# Redesigning a nanobody against an IclR-ED domain protein

The target is an IclR-ED domain-containing protein from Actinomycetes.

Target sequence: MRIEEGDKDGSGQDKRSAGVRSMNSVLSTLRVFEEVALRQPIGVSELSRVTHIPKSSVQRCLVTLQQAGWLRVVDPEHARWGVTMKALALGLRGAGEQDLREVAGPVIKRLAAETDETVHLGLRDGEDYVVVAREDSTHVVRVFLDIGTRLPLQATSAGVAIMAHLEAAEVDQLLRRELQEFAEFPMPDADELRQEIARTAERGYALNISSSWYRPHVSSIAAVVTNSAEQPIAALTLSMPEIRYDSAREKNLAQSVIAAADEISRLISSS

Starting nanobody: QVQLQESGGGLVQPGGSLRLSCAASGTDDSLTLMGWYRQAPGKERELVASILGIDSTYYAESVEGRFTISRDNVKNTLYLQMNSLKPEDTAMYYCRDFIYDSWGQGTQVTVSS

The predicted pose of the binder on its target:
Amino acid sequence: MRIEEGDKDGSGQDKRSAGVRSMNSVLSTLRVFEEVALRQPIGVSELSRVTHIPKSSVQRCLVTLQQAGWLRVVDPEHARWGVTMKALALGLRGAGEQDLREVAGPVIKRLAAETDETVHLGLRDGEDYVVVAREDSTHVVRVFLDIGTRLPLQATSAGVAIMAHLEAAEVDQLLRRELQEFAEFPMPDADELRQEIARTAERGYALNISSSWYRPHVSSIAAVVTNSAEQPIAALTLSMPEIRYDSAREKNLAQSVIAAADEISRLISSS
Amino acid sequence: QVQLQESGGGLVQPGGSLRLSCAASGTDDSLTLMGWYRQAPGKERELVASILGIDSTYYAESVEGRFTISRDNVKNTLYLQMNSLKPEDTAMYYCRDFIYDSWGQGTQVTVSS
Repeated sequence: MRIEEGDKDGSGQDKRSAGVRSMNSVLSTLRVFEEVALRQPIGVSELSRVTHIPKSSVQRCLVTLQQAGWLRVVDPEHARWGVTMKALALGLRGAGEQDLREVAGPVIKRLAAETDETVHLGLRDGEDYVVVAREDSTHVVRVFLDIGTRLPLQATSAGVAIMAHLEAAEVDQLLRRELQEFAEFPMPDADELRQEIARTAERGYALNISSSWYRPHVSSIAAVVTNSAEQPIAALTLSMPEIRYDSAREKNLAQSVIAAADEISRLISSS
Repeated sequence: QVQLQESGGGLVQPGGSLRLSCAASGTDDSLTLMGWYRQAPGKERELVASILGIDSTYYAESVEGRFTISRDNVKNTLYLQMNSLKPEDTAMYYCRDFIYDSWGQGTQVTVSS
């Protein structure tokens, strides 16, 4: 994705661009790593099928990643692999100066207990929102996203909460992103989304009541989490099935989400 | 393709020991995903021990503590050291390469009182 692949022309132009010439074995190894993370526990045969990499090459990738500490055998009886905690630990260091998940844990547990709806905490990562923590509702019928789920900012109430704290030029750039591959989730056009971002900035929280952006029949309320520089680095979301959403409760739910998000923001700033 | 040839089976008394060998040929790769299976008459073939990657191993509960799997990458040979053998260990023992899904011909182990 970074720099042009397969360009082997030896001209000076290609050397400047291909000063980032890729190494196929490294790309294959990273693909195997990602597939293990997504599908674990998983074995060599299934990895070979999903990656289209020969089994012997997949095994070499797995052994390399094991030696580097990224993978381990998690199901020895069936020879299946999984990720170690190394990826999570490194990712949390890169997300900020503070372990956000550890700081937020008690706060999101309390919010979930108070509302009995699913709470998600996610980070901004470029143009995407990535779920990093979750506390489930006790209801049998509940909504949730798996930890590690990546969604476009403009497709979620969490992303709208984040965008409401960005400069207009940055929002304009984000809204130019095409989401044709996101066909299951029809998106408002850019003007509608900008209006929702403005409403969110005014009231202090984002709403998704129609559920057309993310998943049908899901309602959500989101509030931004900011760092010590007041940059929007994360968002806290309360999510529920549409049938449990009651507009008479909106202000109370929003106040709870905002208070929890503010508490998390204060905790990561004081450390 | 990989070809596997087991050896080292035989007749032994209860409490005795045997060392099985599985010579591998036809591949440049290391023996990083291989195992020993056994099949008693009238029973299904069962996994006994395996090597998984660099040095991860698996042992069936029935043989743990008594059997040791190992390999010699110079000789391209997989081993199964079987100690404290019991009559219920009597079976045809097979070497398998999980990458190429190849099996050896088997070597008979008989533990008789």

All structures and binding outcomes here are computed predictions, with no experiment behind them.

Design 1. The starting nanobody, as the current lead, receives isoleucine in place of Ser50 and arginine in place of Tyr58, both in CDR2. Ser50 grazes target Pro76, while Tyr58 rests against target Pro76 and Glu77. When the pair is modeled, the complex is destabilized. No reliable pose emerges, but losing the ring against this target loop may contribute.

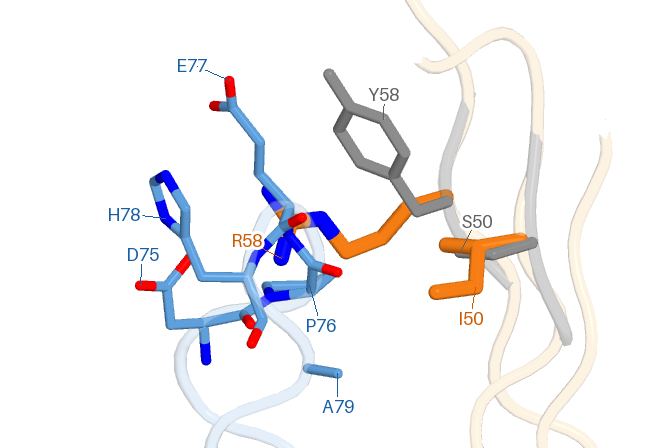
Arginine for Tyr58 and isoleucine for Ser50, overlaid on the earlier pose near target Pro76 and Glu77, with old side chains gray, new ones orange and target residues blue. The close-ups each come from a single predicted structure, whose polar contacts are dashed; some don't hold up in repeat predictions, and the text doesn't count them.

Design 2. Threonine goes in place of Leu52, a CDR2 residue nestled against target Val73, Pro76 and Ala79. The substitution is a predicted loss for binding. Its placement is uncertain, but a smaller, more polar side chain probably covers this nonpolar patch poorly.

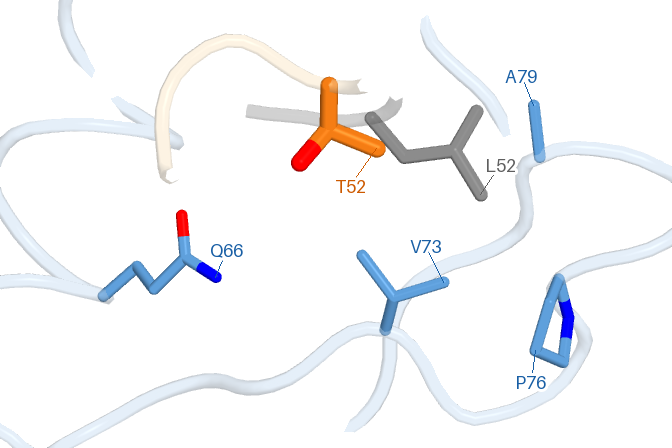
Threonine for Leu52, overlaid on the earlier pose beside target Val73, Pro76 and Ala79.

Design 3. This design has glutamine in place of Ser50, serine in place of Gly53 and phenylalanine in place of Tyr100. The originals make glancing contacts: Ser50 with target Pro76, Gly53 with target Gln59, Val63, Gln66 and Trp81, and Tyr100 with target Ser56. Judged against the current lead, the set confers diminished predicted binding. Without a dependable pose, the cause stays open.

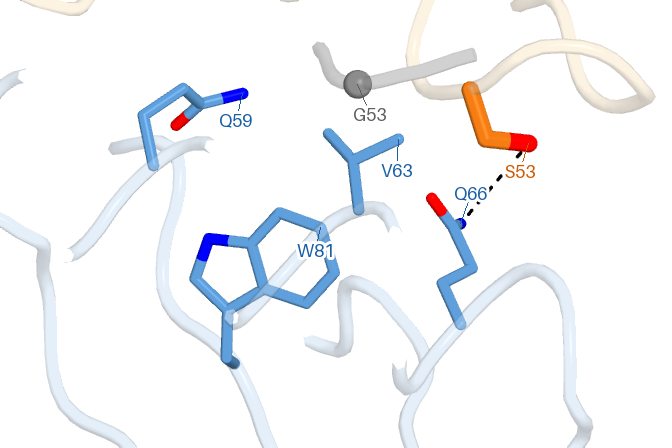
Serine for Gly53, with target Gln59, Val63, Gln66 and Trp81.

Design 4. Methionine in place of Tyr58 changes only the side chain lying on target Pro76 and Glu77. The computed binding call is a loss. The new contacts are unresolved, though aromatic rings often stack well on proline, and flexible methionine may be a poor stand-in.

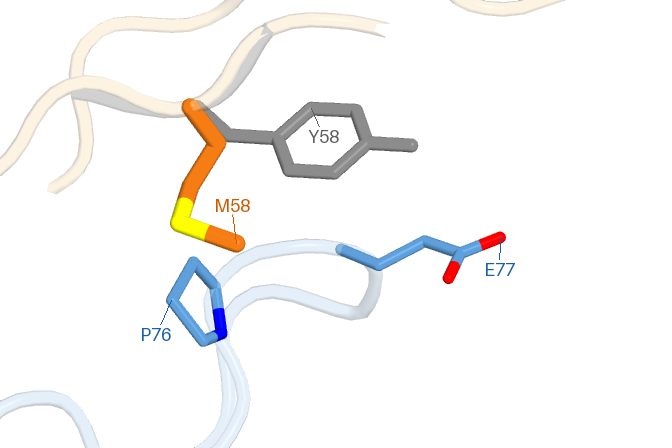
Methionine for Tyr58, overlaid on the earlier pose beside target Pro76 and Glu77.

Design 5. The nanobody takes proline in place of Thr32, arginine in place of Tyr58, tyrosine in place of Ile99 and histidine in place of Tyr100. Thr32 hydrogen-bonds to target Gln59, Ile99 lies against target Lys55, Ser56 and Gln59, and the tyrosines sit as before. When these are modeled, the complex is destabilized. No clear pose results, and several contacts are disturbed at once, so no single substitution can be blamed.

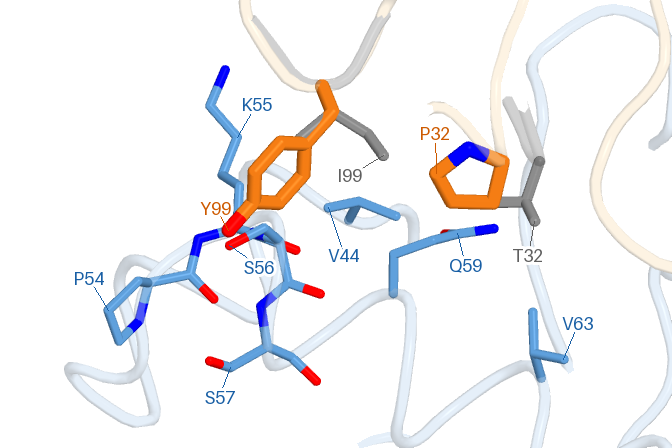
Tyrosine for Ile99 and proline for Thr32, overlaid on the earlier pose near target Lys55, Ser56, Gln59 and Val63.

Design 6. Tyrosine goes in place of Leu31, which has no lasting target contact, and leucine in place of Ile99, the CDR3 residue against target Lys55, Ser56 and Gln59. The pair is a predicted gain for binding and becomes the current lead. Leu99 keeps that packing without the former backbone hydrogen bond to Lys55, and Tyr31 finds no steady partner. The benefit may be indirect: binder Ser30 and Tyr37 gain hydrogen bonds to target Gln59 and Glu77, and binder Phe98 meets target Ala79, although some CDR2 contacts lapse.

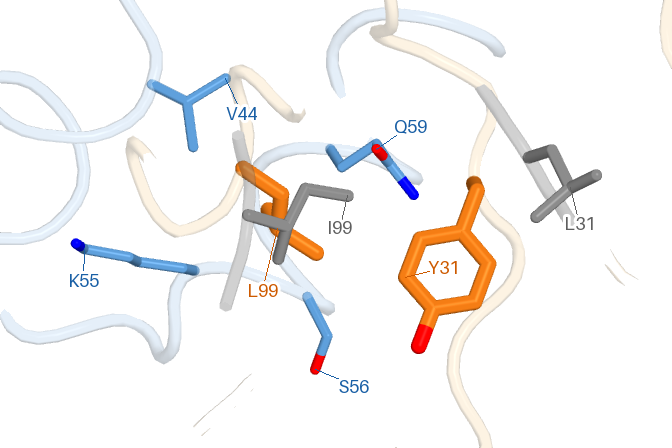
Leucine for Ile99 and tyrosine for Leu31, with target Val44, Lys55, Ser56 and Gln59.

Design 7. Aspartate goes in place of both Ser30 and Tyr100, serine in place of Thr32 and tyrosine in place of Ile54. Ser30 and Thr32 hydrogen-bond to target Gln59, Ile54 leans on target Val63, and Tyr100 skims target Ser56. Against the current lead, the combination confers weaker predicted binding. No trustworthy pose is available to explain why.

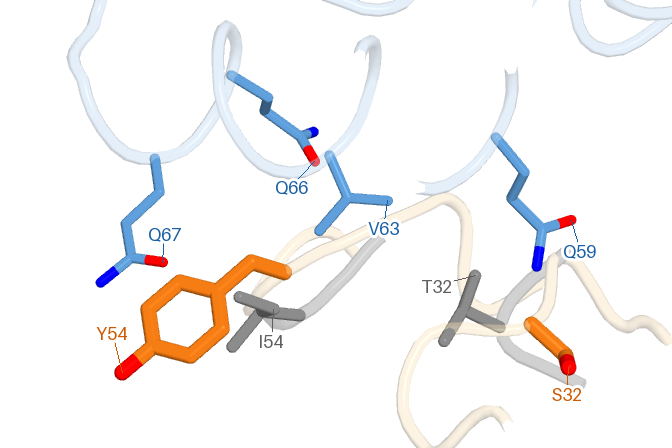
Tyrosine for Ile54 and serine for Thr32, with target Gln59, Val63, Gln66 and Gln67.

Design 8. The same two aspartates, at Ser30 and Tyr100, accompany tryptophan in place of Leu33 and tyrosine in place of Phe98. Leu33 touches target Gln59 and Trp81, and Phe98 touches target Ala79. The computed binding call is a large loss. The pose is uncertain; tryptophan may be too bulky here, but its effect is not isolated.

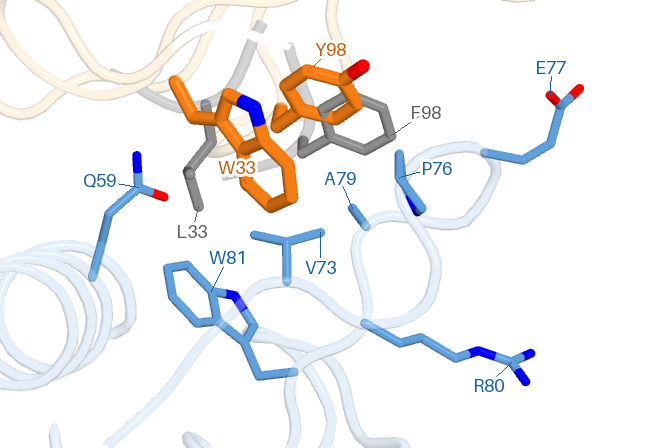
Tryptophan for Leu33 and tyrosine for Phe98, with target Gln59, Ala79 and Trp81.

Design 9. This design puts serine in place of Asp29, arginine in place of Ser50, valine in place of Phe98 and asparagine in place of Tyr100. Phe98 sits on target Ala79, while the others only brush target Ser56 or Pro76. When the set is modeled, the complex is about as stable as before, and the current lead stays. The nanobody shifts, Arg50 hydrogen-bonds to the backbone of target Glu77, and the other new residues make no steady contact. Gains at target Val63 and Gln66 may offset losses at Gln59 and Ala79.

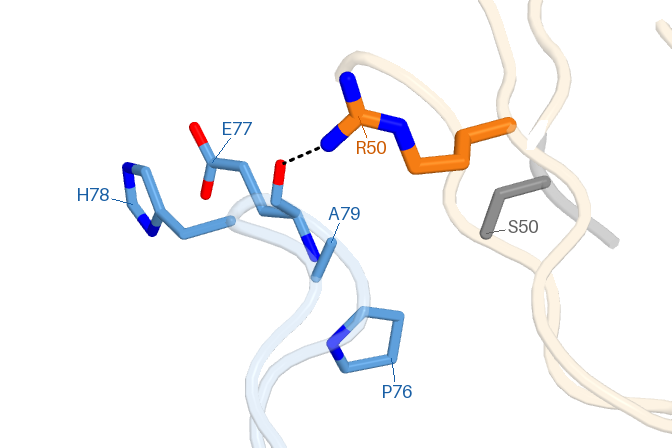
Arginine for Ser50, with target Pro76, Glu77, His78 and Ala79.

Design 10. Phenylalanine in place of Leu33 enlarges the CDR1 side chain against target Gln59 and Trp81. It is a predicted loss for binding. No convincing pose is found, and the ring may fit poorly among this lead's other side chains.

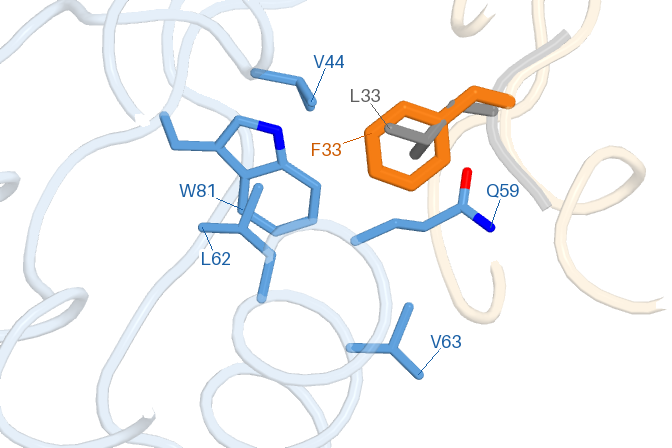
Phenylalanine for Leu33, with target Val44, Gln59 and Trp81.

Design 11. Glutamine goes in place of Leu33, tyrosine in place of Phe98 and valine in place of Leu99. On the target, the first touches Gln59 and Trp81, the second Ala79, and the third Lys55, Ser56 and Gln59. Judged against the current lead, they confer essentially no change in predicted binding and are not kept. Gln33 hydrogen-bonds to target Trp81, Tyr98 still meets Ala79, and Val99 retains only Gln59. New polar contacts may balance the reduced packing.

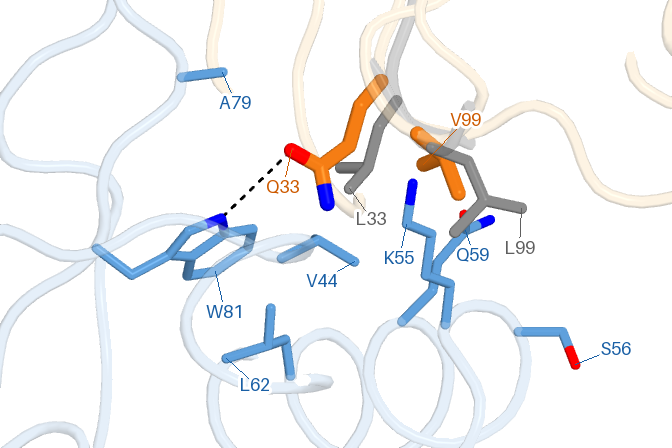
Valine for Leu99 and glutamine for Leu33, with target Lys55, Ser56, Gln59 and Trp81.

Design 12. Threonine in place of Gly53 adds a branched side chain where CDR2 just reaches target Val63 and Gln66. The computed binding call is a large loss. The contacts cannot be assigned, but the loop, as arranged in this lead, may lack room for it.

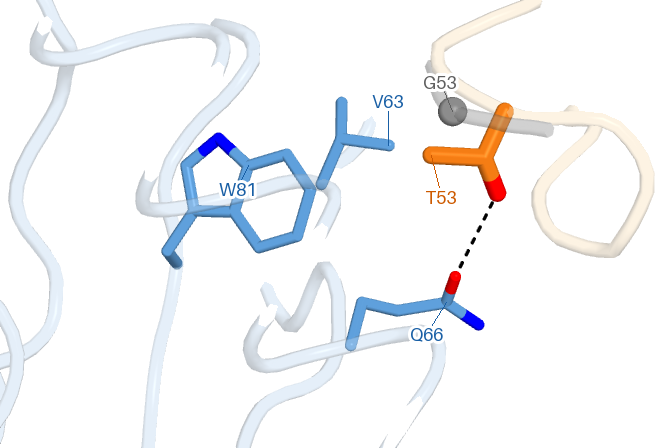
Threonine for Gly53, with target Val63, Gln66 and Trp81.

Design 13. Isoleucine goes in place of Leu52, which covers target Val73, Pro76 and Ala79 and makes a backbone hydrogen bond to target Gln66. When it is modeled, the complex is stabilized, making this the current lead. Ile52 drops that bond but keeps the patch and also reaches target Trp81, suggesting that its branching fits better. Among other rearrangements, binder Asp29 regains a salt bridge with target Arg60.

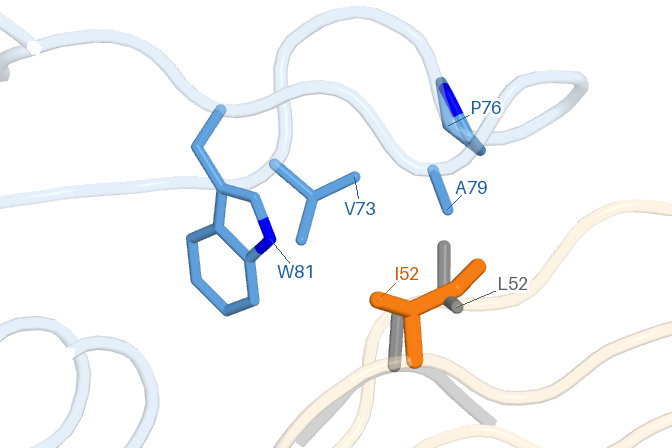
Isoleucine for Leu52, with target Val73, Pro76, Ala79 and Trp81.

Design 14. Phenylalanine goes in place of Leu33, and threonine in place of each of Gly53, Asp55 and Ser56. Leu33 now only grazes target Val44, Gln59 and Ala79, Gly53 and Asp55 skim the target around Gln66, and binder Ser56 touches target Val73. Against the current lead, the set confers improved predicted binding and is carried forward. Phe33 settles on target Val44 and Ala79, Thr53 fits against target Val63 and Trp81, and all three threonines hydrogen-bond to target Gln66. Binder Asp101 gains a salt bridge with target Lys55. Phe33 and Thr53 each fare worse alone in the earlier lead, so their fit probably depends on each other, on Ile52 or on the neighboring threonines.

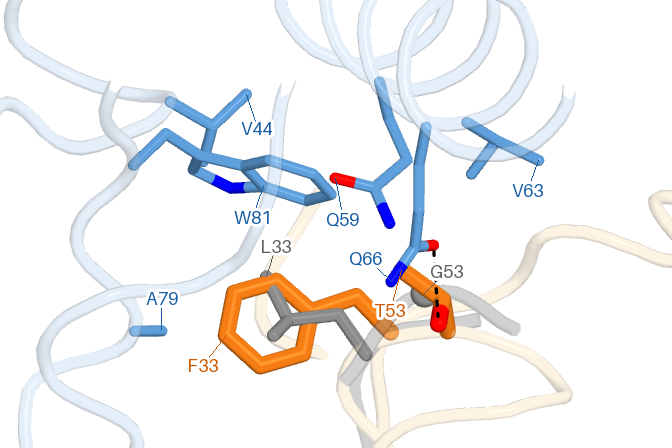
Threonine for Gly53 and phenylalanine for Leu33, with target Val44, Val63, Gln66, Ala79 and Trp81.

Design 15. The substitutions are threonine in place of Tyr31, proline in place of Ile52, serine in place of Thr57 and alanine in place of Tyr100. Only Ile52 is firmly engaged, covering target Val73, Pro76 and Ala79. Together they are a large predicted loss for binding. Thr31 reaches target Arg60, but Pro52 keeps only Ala79 of that patch, and binder Phe33 leaves target Val44. Lost nonpolar packing is a plausible cause.

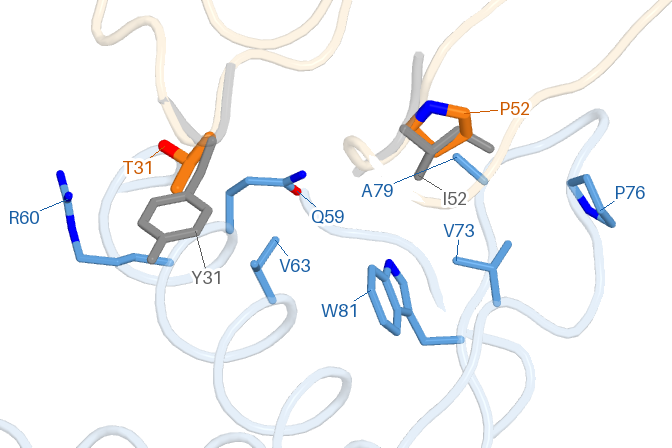
Proline for Ile52 and threonine for Tyr31, with target Arg60, Val73, Pro76 and Ala79.

Design 16. Aspartate goes in place of Ser30, alanine in place of Thr32 and serine in place of Ile54, none of which now holds a steady target contact. The computed binding call is a gain, and the substitutions are kept. Ala32 lightly touches target Gln59, the other two remain unengaged, and binder Thr55 loses its hydrogen bond to target Gln66. These contacts do not explain the improvement.

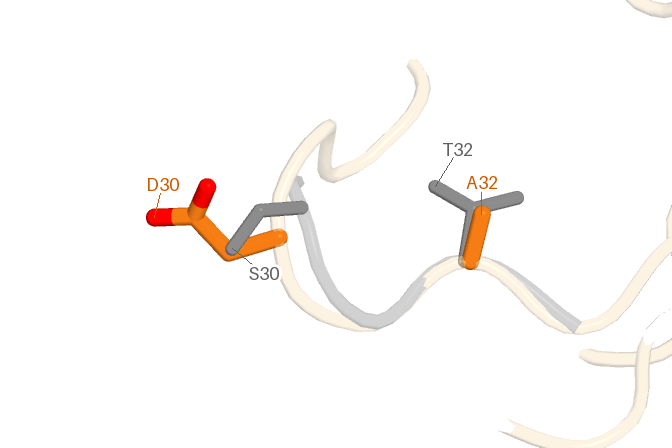
Alanine for Thr32 and aspartate for Ser30, with no target residue near enough to draw.

Design 16 is the best overall, with a confidently modeled interface and predicted binding far better than the start's.

Final nanobody: QVQLQESGGGLVQPGGSLRLSCAASGTDDDYAFMGWYRQAPGKERELVASIITSTTTYYAESVEGRFTISRDNVKNTLYLQMNSLKPEDTAMYYCRDFLYDSWGQGTQVTVSS

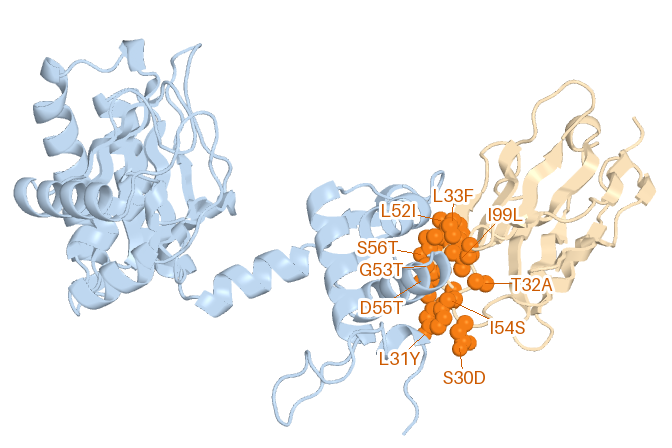
The final complex, with the target pale blue, the nanobody pale orange and side chains that differ from the start as orange spheres.

The predictions favor a binder with well-fitted nonpolar side chains at its center: Ile52 on target Val73, Pro76 and Ala79, Phe33 on target Val44 and Ala79, and Leu99 against target Val44, Lys55 and Gln59. They also favor the aromatic Tyr58 over target Pro76 and Glu77.

Polar contacts complete the modeled interface. Binder Thr53 and Thr56 hydrogen-bond to target Gln66, while binder Asp28 and Asp101 pair with target Arg60 and Lys55. Binder Tyr31 now lies against target Arg60 and Val63, and backbone hydrogen bonds engage target Gln59 and Lys55.

The predictions disfavor a small polar residue at binder position 52 and removal of the ring at 58. Proline at 52 and tryptophan at 33 are also suspect, though neither is tested alone. Phe33 and Thr53 are favored only as part of a combination, so added bulk at these positions is best judged together with its neighbors.